Designing a minibinder for a Bacteroidota nucleotidyltransferase domain

The target is a nucleotidyltransferase domain-containing protein from Bacteroidota.

Target sequence: MKTNSLNKEKVIALIKQNKKKLVEFGVEEIGLFGSFAIGNETENSDVDILVNLNKNKKTFRIFLSPNYFLGRLFGKKVDLVTKQSLSSFIGSHILKSTIYVPFND

Starting binder: MTKMERFDRLDEELADAALEAQMAVSESVDAAAIAYGLTEAEQFREYKRLLRKVRRLFRAIDRGLAALKEEIEAEEAEENQ

In silico complex, binder last:
Amino acid sequence: MKTNSLNKEKVIALIKQNKKKLVEFGVEEIGLFGSFAIGNETENSDVDILVNLNKNKKTFRIFLSPNYFLGRLFGKKVDLVTKQSLSSFIGSHILKSTIYVPFND
Amino acid sequence: MTKMERFDRLDEELADAALEAQMAVSESVDAAAIAYGLTEAEQFREYKRLLRKVRRLFRAIDRGLAALKEEIEAEEAEENQ
């Protein structure tokens, strides 16, 4: 059993520390939702991440690179959701509960 | 067109298709939620489950694109020597 578990504050700190890399991958906005955002995560919880992707970086890898990077960074499975792909019903639930991490360039 | 320019065009086309696939998942889950009376938690769980399946396909496509790009870059490096 782990004694130093990843939590909301650690996820936010790691994202802030790596904003330049995320921008290089095409991320314009990033937020945390799901169990980590509300603080009821378990050791087996995935990290649910919402991103808004740069419309001018039209490469296929833009949908994967942030996920690969964040998975290594957190040491946990990451569910990456793109803001651009959201429908009205599921999208409203996700957007309402997202804690955005500010980007400052 | 150069081989890298053709690659970039293919890459962009697949990126557009990937976005369309992800939109289709979210729209389908919305429709299922209405049709079957899913709770928010059930809808979110199903959305994540299906999105993970689609992402496995994306990983396979990405591996193919990466391999192709590496081959083109190696060929161009040889041509410049």

Every structure and outcome here is a computer prediction, not a laboratory measurement.

The first trial changed the binder's E to A at position 12, which was predicted to stabilize the complex. E12, on the first helix, had rested against the target's K58, whereas alanine hardly reached it. Further along the helix, S26 gained a hydrogen bond to the target's S87. These shifts did not clearly explain the gain, but the mutation was carried forward.

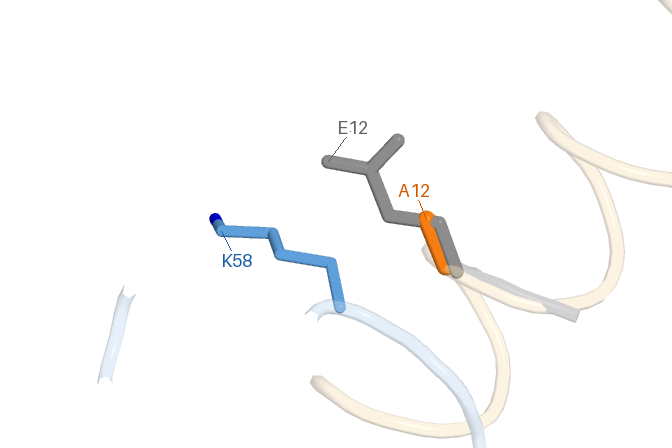
E to A at position 12 beside the target's K58, with the old side chain gray, the new one orange and target residues blue. Dashes in these pictures mark polar contacts in a single prediction; only those that persist from model to model count as bonds in the text.

Trial 2 combined L to S at position 14, A to F at 15 and Q to A at 43, and predicted binding stayed about level. Alanine 15 had touched the target's T59, while the much larger phenylalanine also reached K58, I62 and F63. Serine 14 still met the target's F60, and position 43 traded the target's I90 for F89. The extra contact brought no net benefit, and the mutations were dropped.

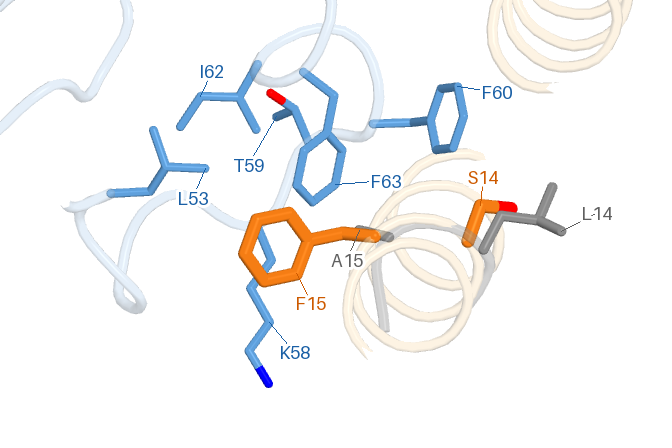
A to F at 15 and L to S at 14, with the target's K58, T59, F60, I62 and F63.

Trial 3 tried A to S at position 12, E to M at 27 and F to H at 58, giving a poorer predicted binder. Positions 12 and 27 only grazed the target before and after. On the second helix, F58 had lain against the target's F60 and L64, and histidine kept only F60. A more polar ring on this oily patch was a plausible cause, though it was not tested alone.

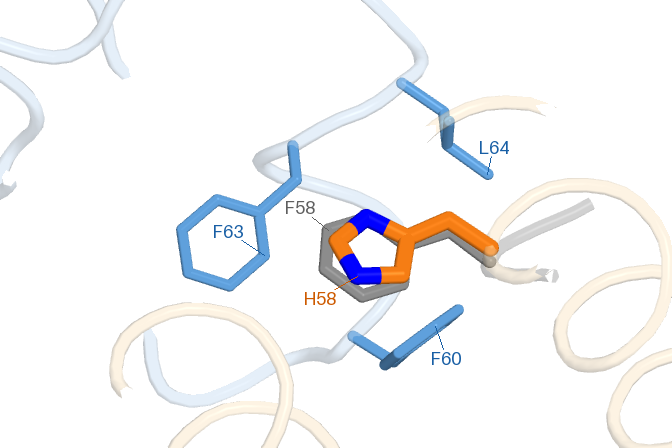
F to H at 58, with the target's F60, F63 and L64.

In trial 4, D to M at position 30, Y to L at 47 and K to N at 48 made the design far less likely to bind, by the model. It could no longer be placed reliably on the target. D30 had hydrogen-bonded to the target's S87 and the backbone of S88, F89 and I90, which methionine's side chain cannot do. Y47 had covered the target's V81, I90 and I94, and K48 had formed salt bridges with its D48 and D79. Any of these losses could have mattered.

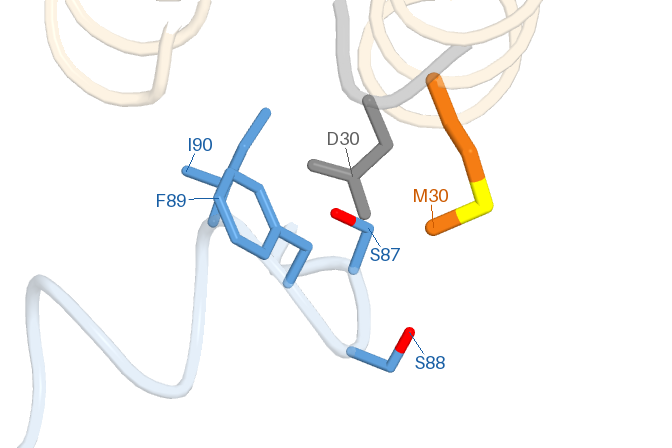
D to M at 30, with the target's S87, S88, F89 and I90.

Trial 5 made a single mutation, F to Q at position 58, and it was predicted to destabilize the complex. Like histidine, glutamine stayed against the target's F60 but lost L64, and the binder's S26 again lost hydrogen bonds to the target's S87. This suggested that a polar side chain is a poor match for the hydrophobic surface facing position 58.

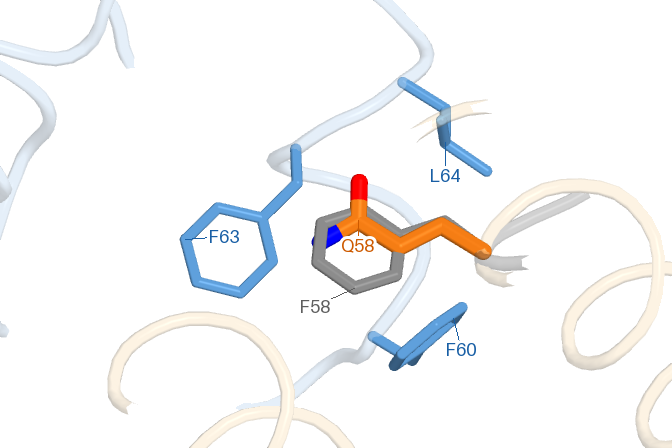
F to Q at 58, with the target's F60, F63 and L64.

Trial 6 brought together Q to R at position 43, F to I at 58 and D to E at 62. The result was a much poorer predicted binder, with no dependable docked structure. Q43 had touched the target's I90, while F58 and D62 had shared its F60 and L64, and D62 had paired with its R61. Isoleucine kept the hydrophobicity and glutamate the charge, so shape may have mattered, or the new arginine may have been responsible.

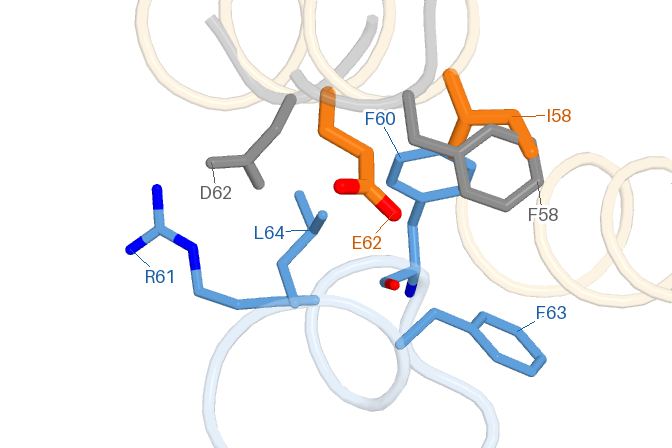
D to E at 62 and F to I at 58, overlaid on the earlier pose, with the target's F60, R61, F63 and L64.

With A to L at position 15, D to E at 16 and R to N at 52, trial 7 left the predicted stability essentially unchanged. Position 15 moved from the target's T59 to F63, and position 16 lost its faint touch on K58. R52 had made salt bridges with the target's D46 and D79, while asparagine hydrogen-bonded to K77 and D79. A neutral polar residue seemed workable there, but nothing was kept.

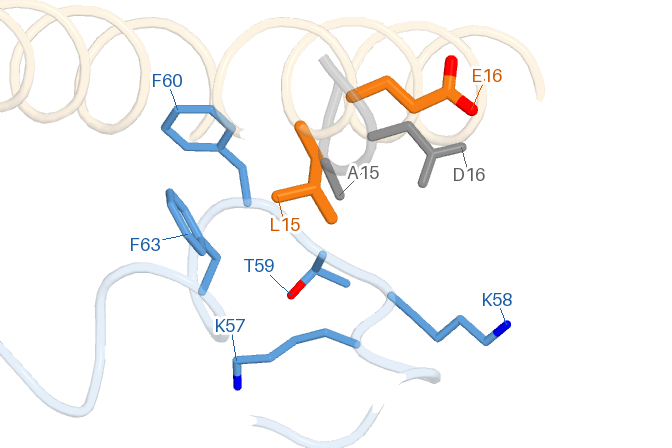
A to L at 15 and D to E at 16, with the target's K58, T59, F60 and F63.

Trial 8 changed F to N at position 44, F to M at 58 and R to L at 59, and the design was about as likely to bind, by the model. Position 44 gave up the target's F33, D48 and I94 for a hydrogen bond to H93. Methionine 58 held the target's F60 and L64 and added F63, hinting that a flexible nonpolar chain could stand in for the ring. Leucine 59 settled against the target's L64 and Y68. Gains may have offset losses, and the best design so far stood.

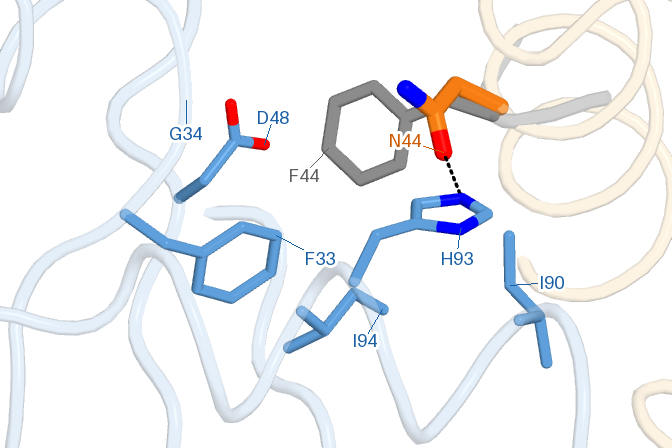
F to N at 44, with the target's F33, D48, H93 and I94.

In trial 9, E to H at position 40 made no real difference to predicted binding. Glutamate had both leaned on the target's H93 and hydrogen-bonded to it. Histidine kept the contact without the bond, which therefore seemed to be worth little. The mutation was set aside.

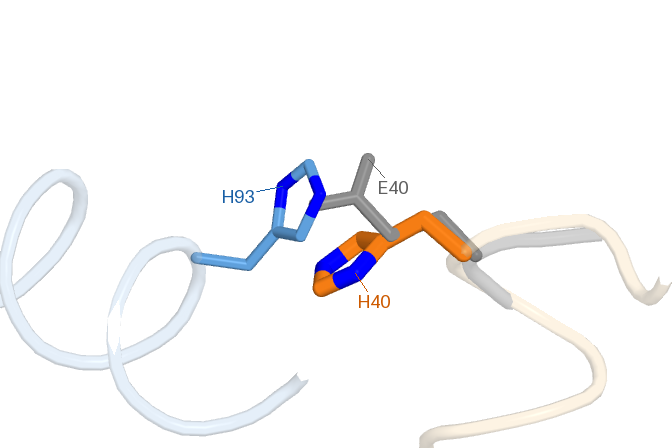
E to H at 40, with the target's H93.

Trial 10 put G in place of E at position 40, and the complex was predicted to be about equally stable. With no side chain, glycine had no lasting contact with the target, so even touching its H93 from here appeared optional. E40 stayed.

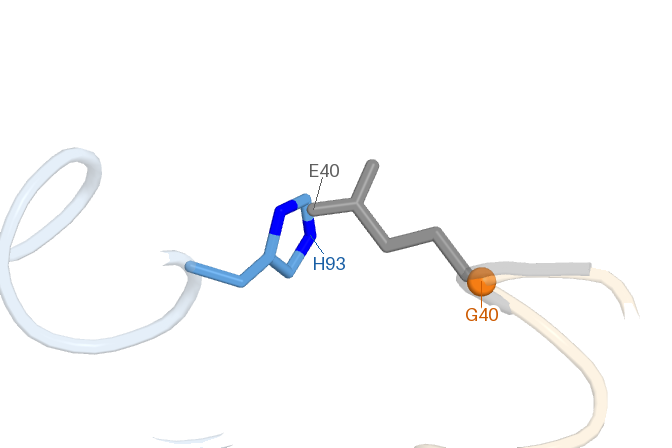
E to G at 40, with the target's H93.

Trial 11 tested A to F at position 15 alone and gave a comparable predicted binder. The ring extended from the target's T59 to L53, K58, I62 and F63. Meanwhile, the binder's S26 and D30 lost hydrogen bonds to the target's backbone at S85 and S88, perhaps cancelling the added packing. The mutation was not adopted.

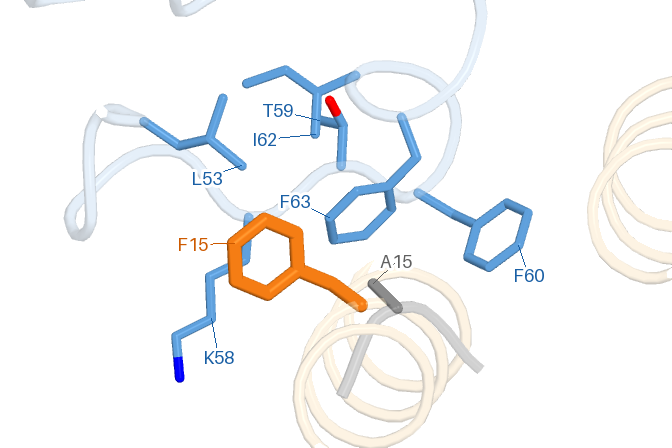
A to F at 15, with the target's L53, K58, T59, I62 and F63.

Trial 12 changed K to E at position 48, which was predicted to destabilize the complex severely. The binder's lysine had formed salt bridges with the target's D48 and D79. Glutamate put a negative charge beside those same acids, most likely turning attraction into repulsion. The binder's R55 also lost its hold on the target's F63 backbone and L80.

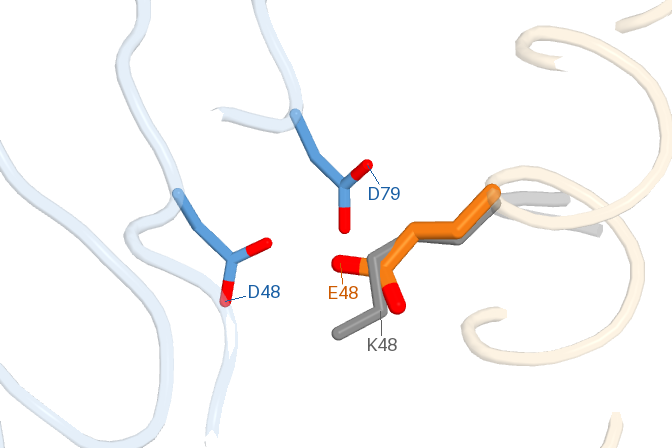
K to E at 48, with the target's D48 and D79.

After E to P at position 40 in trial 13, the design was much less likely to bind, by the model. Proline still touched the target's H93, and since glycine had been tolerated, the lost hydrogen bond was an unlikely cause. Proline restricts the backbone and lacks an amide hydrogen, so it may have distorted the second helix. Distant contacts shifted too, with the binder's D11 leaving the target's T59 and F60 for R61.

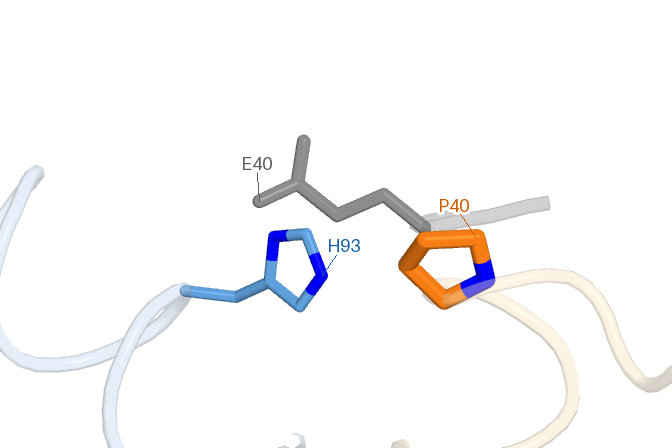
E to P at 40, with the target's H93.

Trial 14 combined L to K at position 19, E to T at 40 and I to W at 61, and produced a far poorer predicted binder whose placement was uncertain. L19 had rested on the target's Q84 and S85, E40 on its H93 and I61 on its F60. A new charge at 19, a weaker helix former at 40 or a bulky ring at 61 could each have contributed.

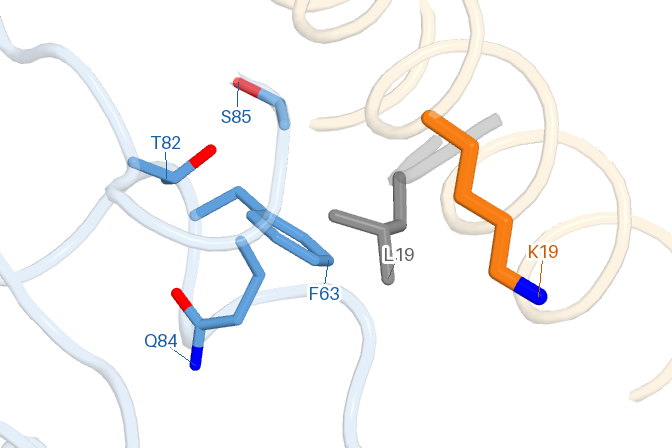
L to K at 19, overlaid on the earlier pose, with the target's F63, T82, Q84 and S85.

Trial 15 made D to M at position 11, Q to S at 22 and R to K at 55, together predicted to destabilize the complex greatly. No trustworthy arrangement emerged. D11 had hydrogen-bonded to the target's F60 backbone, Q22 to its T82, and R55 to its F63 and L80 backbone. Methionine lacks the polar group, serine the reach and lysine arginine's broad hydrogen-bonding head, but their effects could not be separated.

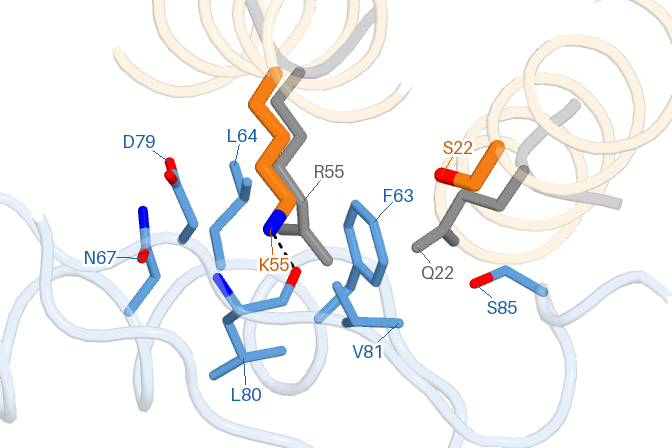
R to K at 55 and Q to S at 22, with the target's F63, L64, L80 and S85.

In trial 16, I to W at position 34 left the design neither more nor less likely to bind, by the model. Isoleucine had touched the target's F89, but tryptophan found no stable partner. The binder's Q43 picked up F89, possibly compensating, and I34 was retained.

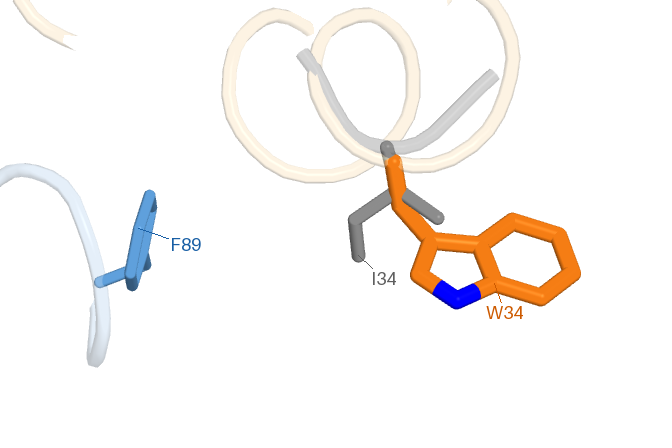
I to W at 34, with the target's F89.

Trial 17 swapped Q for E at position 22, with little change in predicted stability. The two side chains are similar in shape and both accept hydrogen bonds, and the bond to the target's T82 survived. Q22 remained.

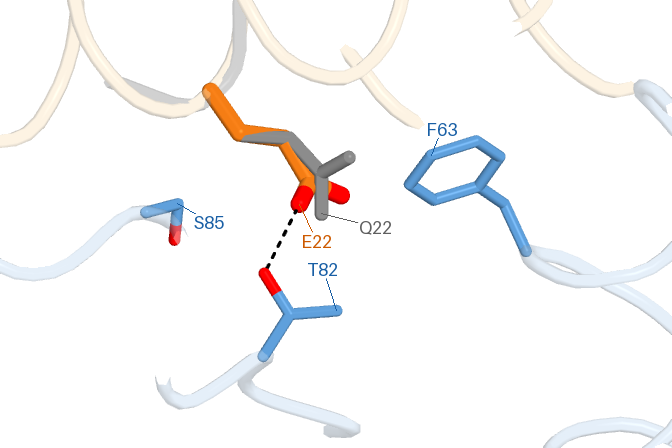
Q to E at 22, with the target's F63, T82 and S85.

R to L at position 59, alone in trial 18, yielded a similar predicted binder. Arginine had only brushed the target's L64 and Y68, while leucine sat against both. The closer hydrophobic contact brought no clear benefit and was not kept.

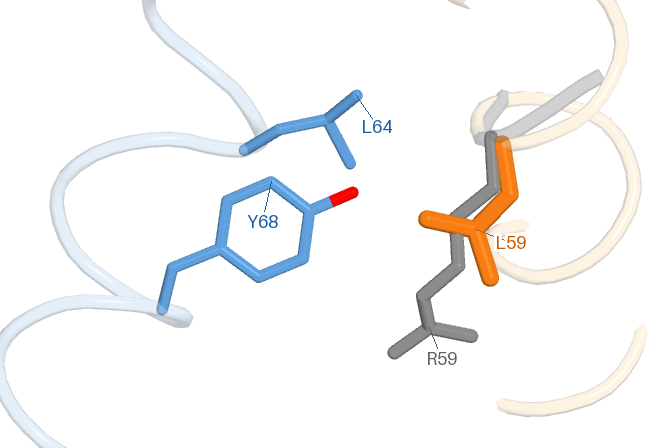
R to L at 59, with the target's L64 and Y68.

Trial 19 combined A to E at position 12, A to F at 15 and R to H at 52, and gave a better predicted binder. The restored E12 met the target's K58 again, and F15 spread across its K58, T59, I62 and F63. Histidine 52 replaced salt bridges to the target's D46 and D79 with hydrogen bonds to K77 and D79, while the binder's K48 picked up D46. Removing a positive charge near the target's K77 may have helped. Still, F15 alone had been neutral and H52 was never isolated, so the credit belonged to the combination, which was kept.

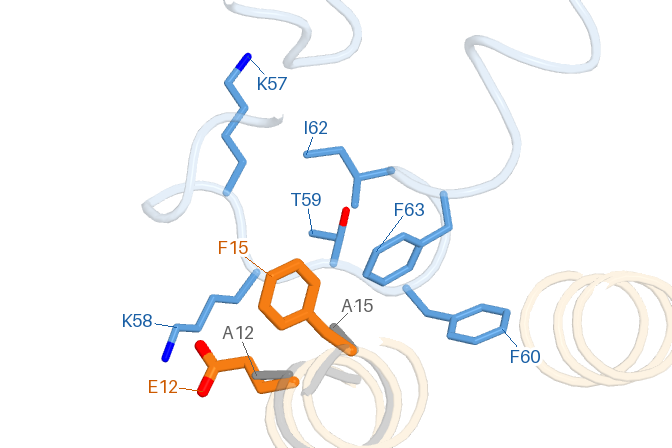
A to F at 15 and A to E at 12, with the target's K58, T59, I62 and F63.

That design was the best overall. It was a better predicted binder than the start, with a confidently modelled interface, and differed only by F15 and H52.

Final binder: MTKMERFDRLDEELFDAALEAQMAVSESVDAAAIAYGLTEAEQFREYKRLLHKVRRLFRAIDRGLAALKEEIEAEEAEENQ

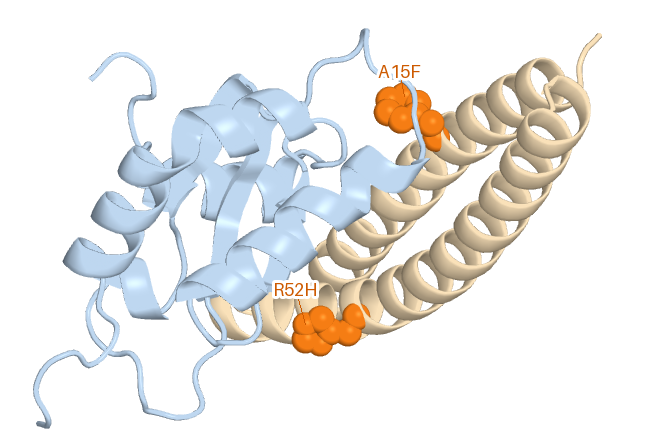
The final complex, with the target pale blue, the binder pale orange and side chains that differ from the start as orange spheres.

For this target, the predictions favor a positive side chain at binder position 48, facing the target's D46, D48 and D79, and a nonpolar one at 58, against its F60. Phenylalanine suited 58, and methionine was tolerated alongside other mutations. The binder's L14, F15, A18, I61 and L65 filled out the cover over the target's F60 and F63, while a neutral hydrogen-bonding residue at 52 fitted beside its K77 and D79.

The predictions also favor keeping the binder's S26 and D30 bonded to the target's stretch from S85 to I90, Y47 on its V81, I90 and I94, and D11 and R55 bonded to its backbone. That evidence is weaker, coming from contacts and grouped mutations. Binder positions 22, 34, 40 and 59 accepted some substitutions without gain. The clearest things to avoid, by the model, are an acid at 48, a polar residue at 58 and proline at 40.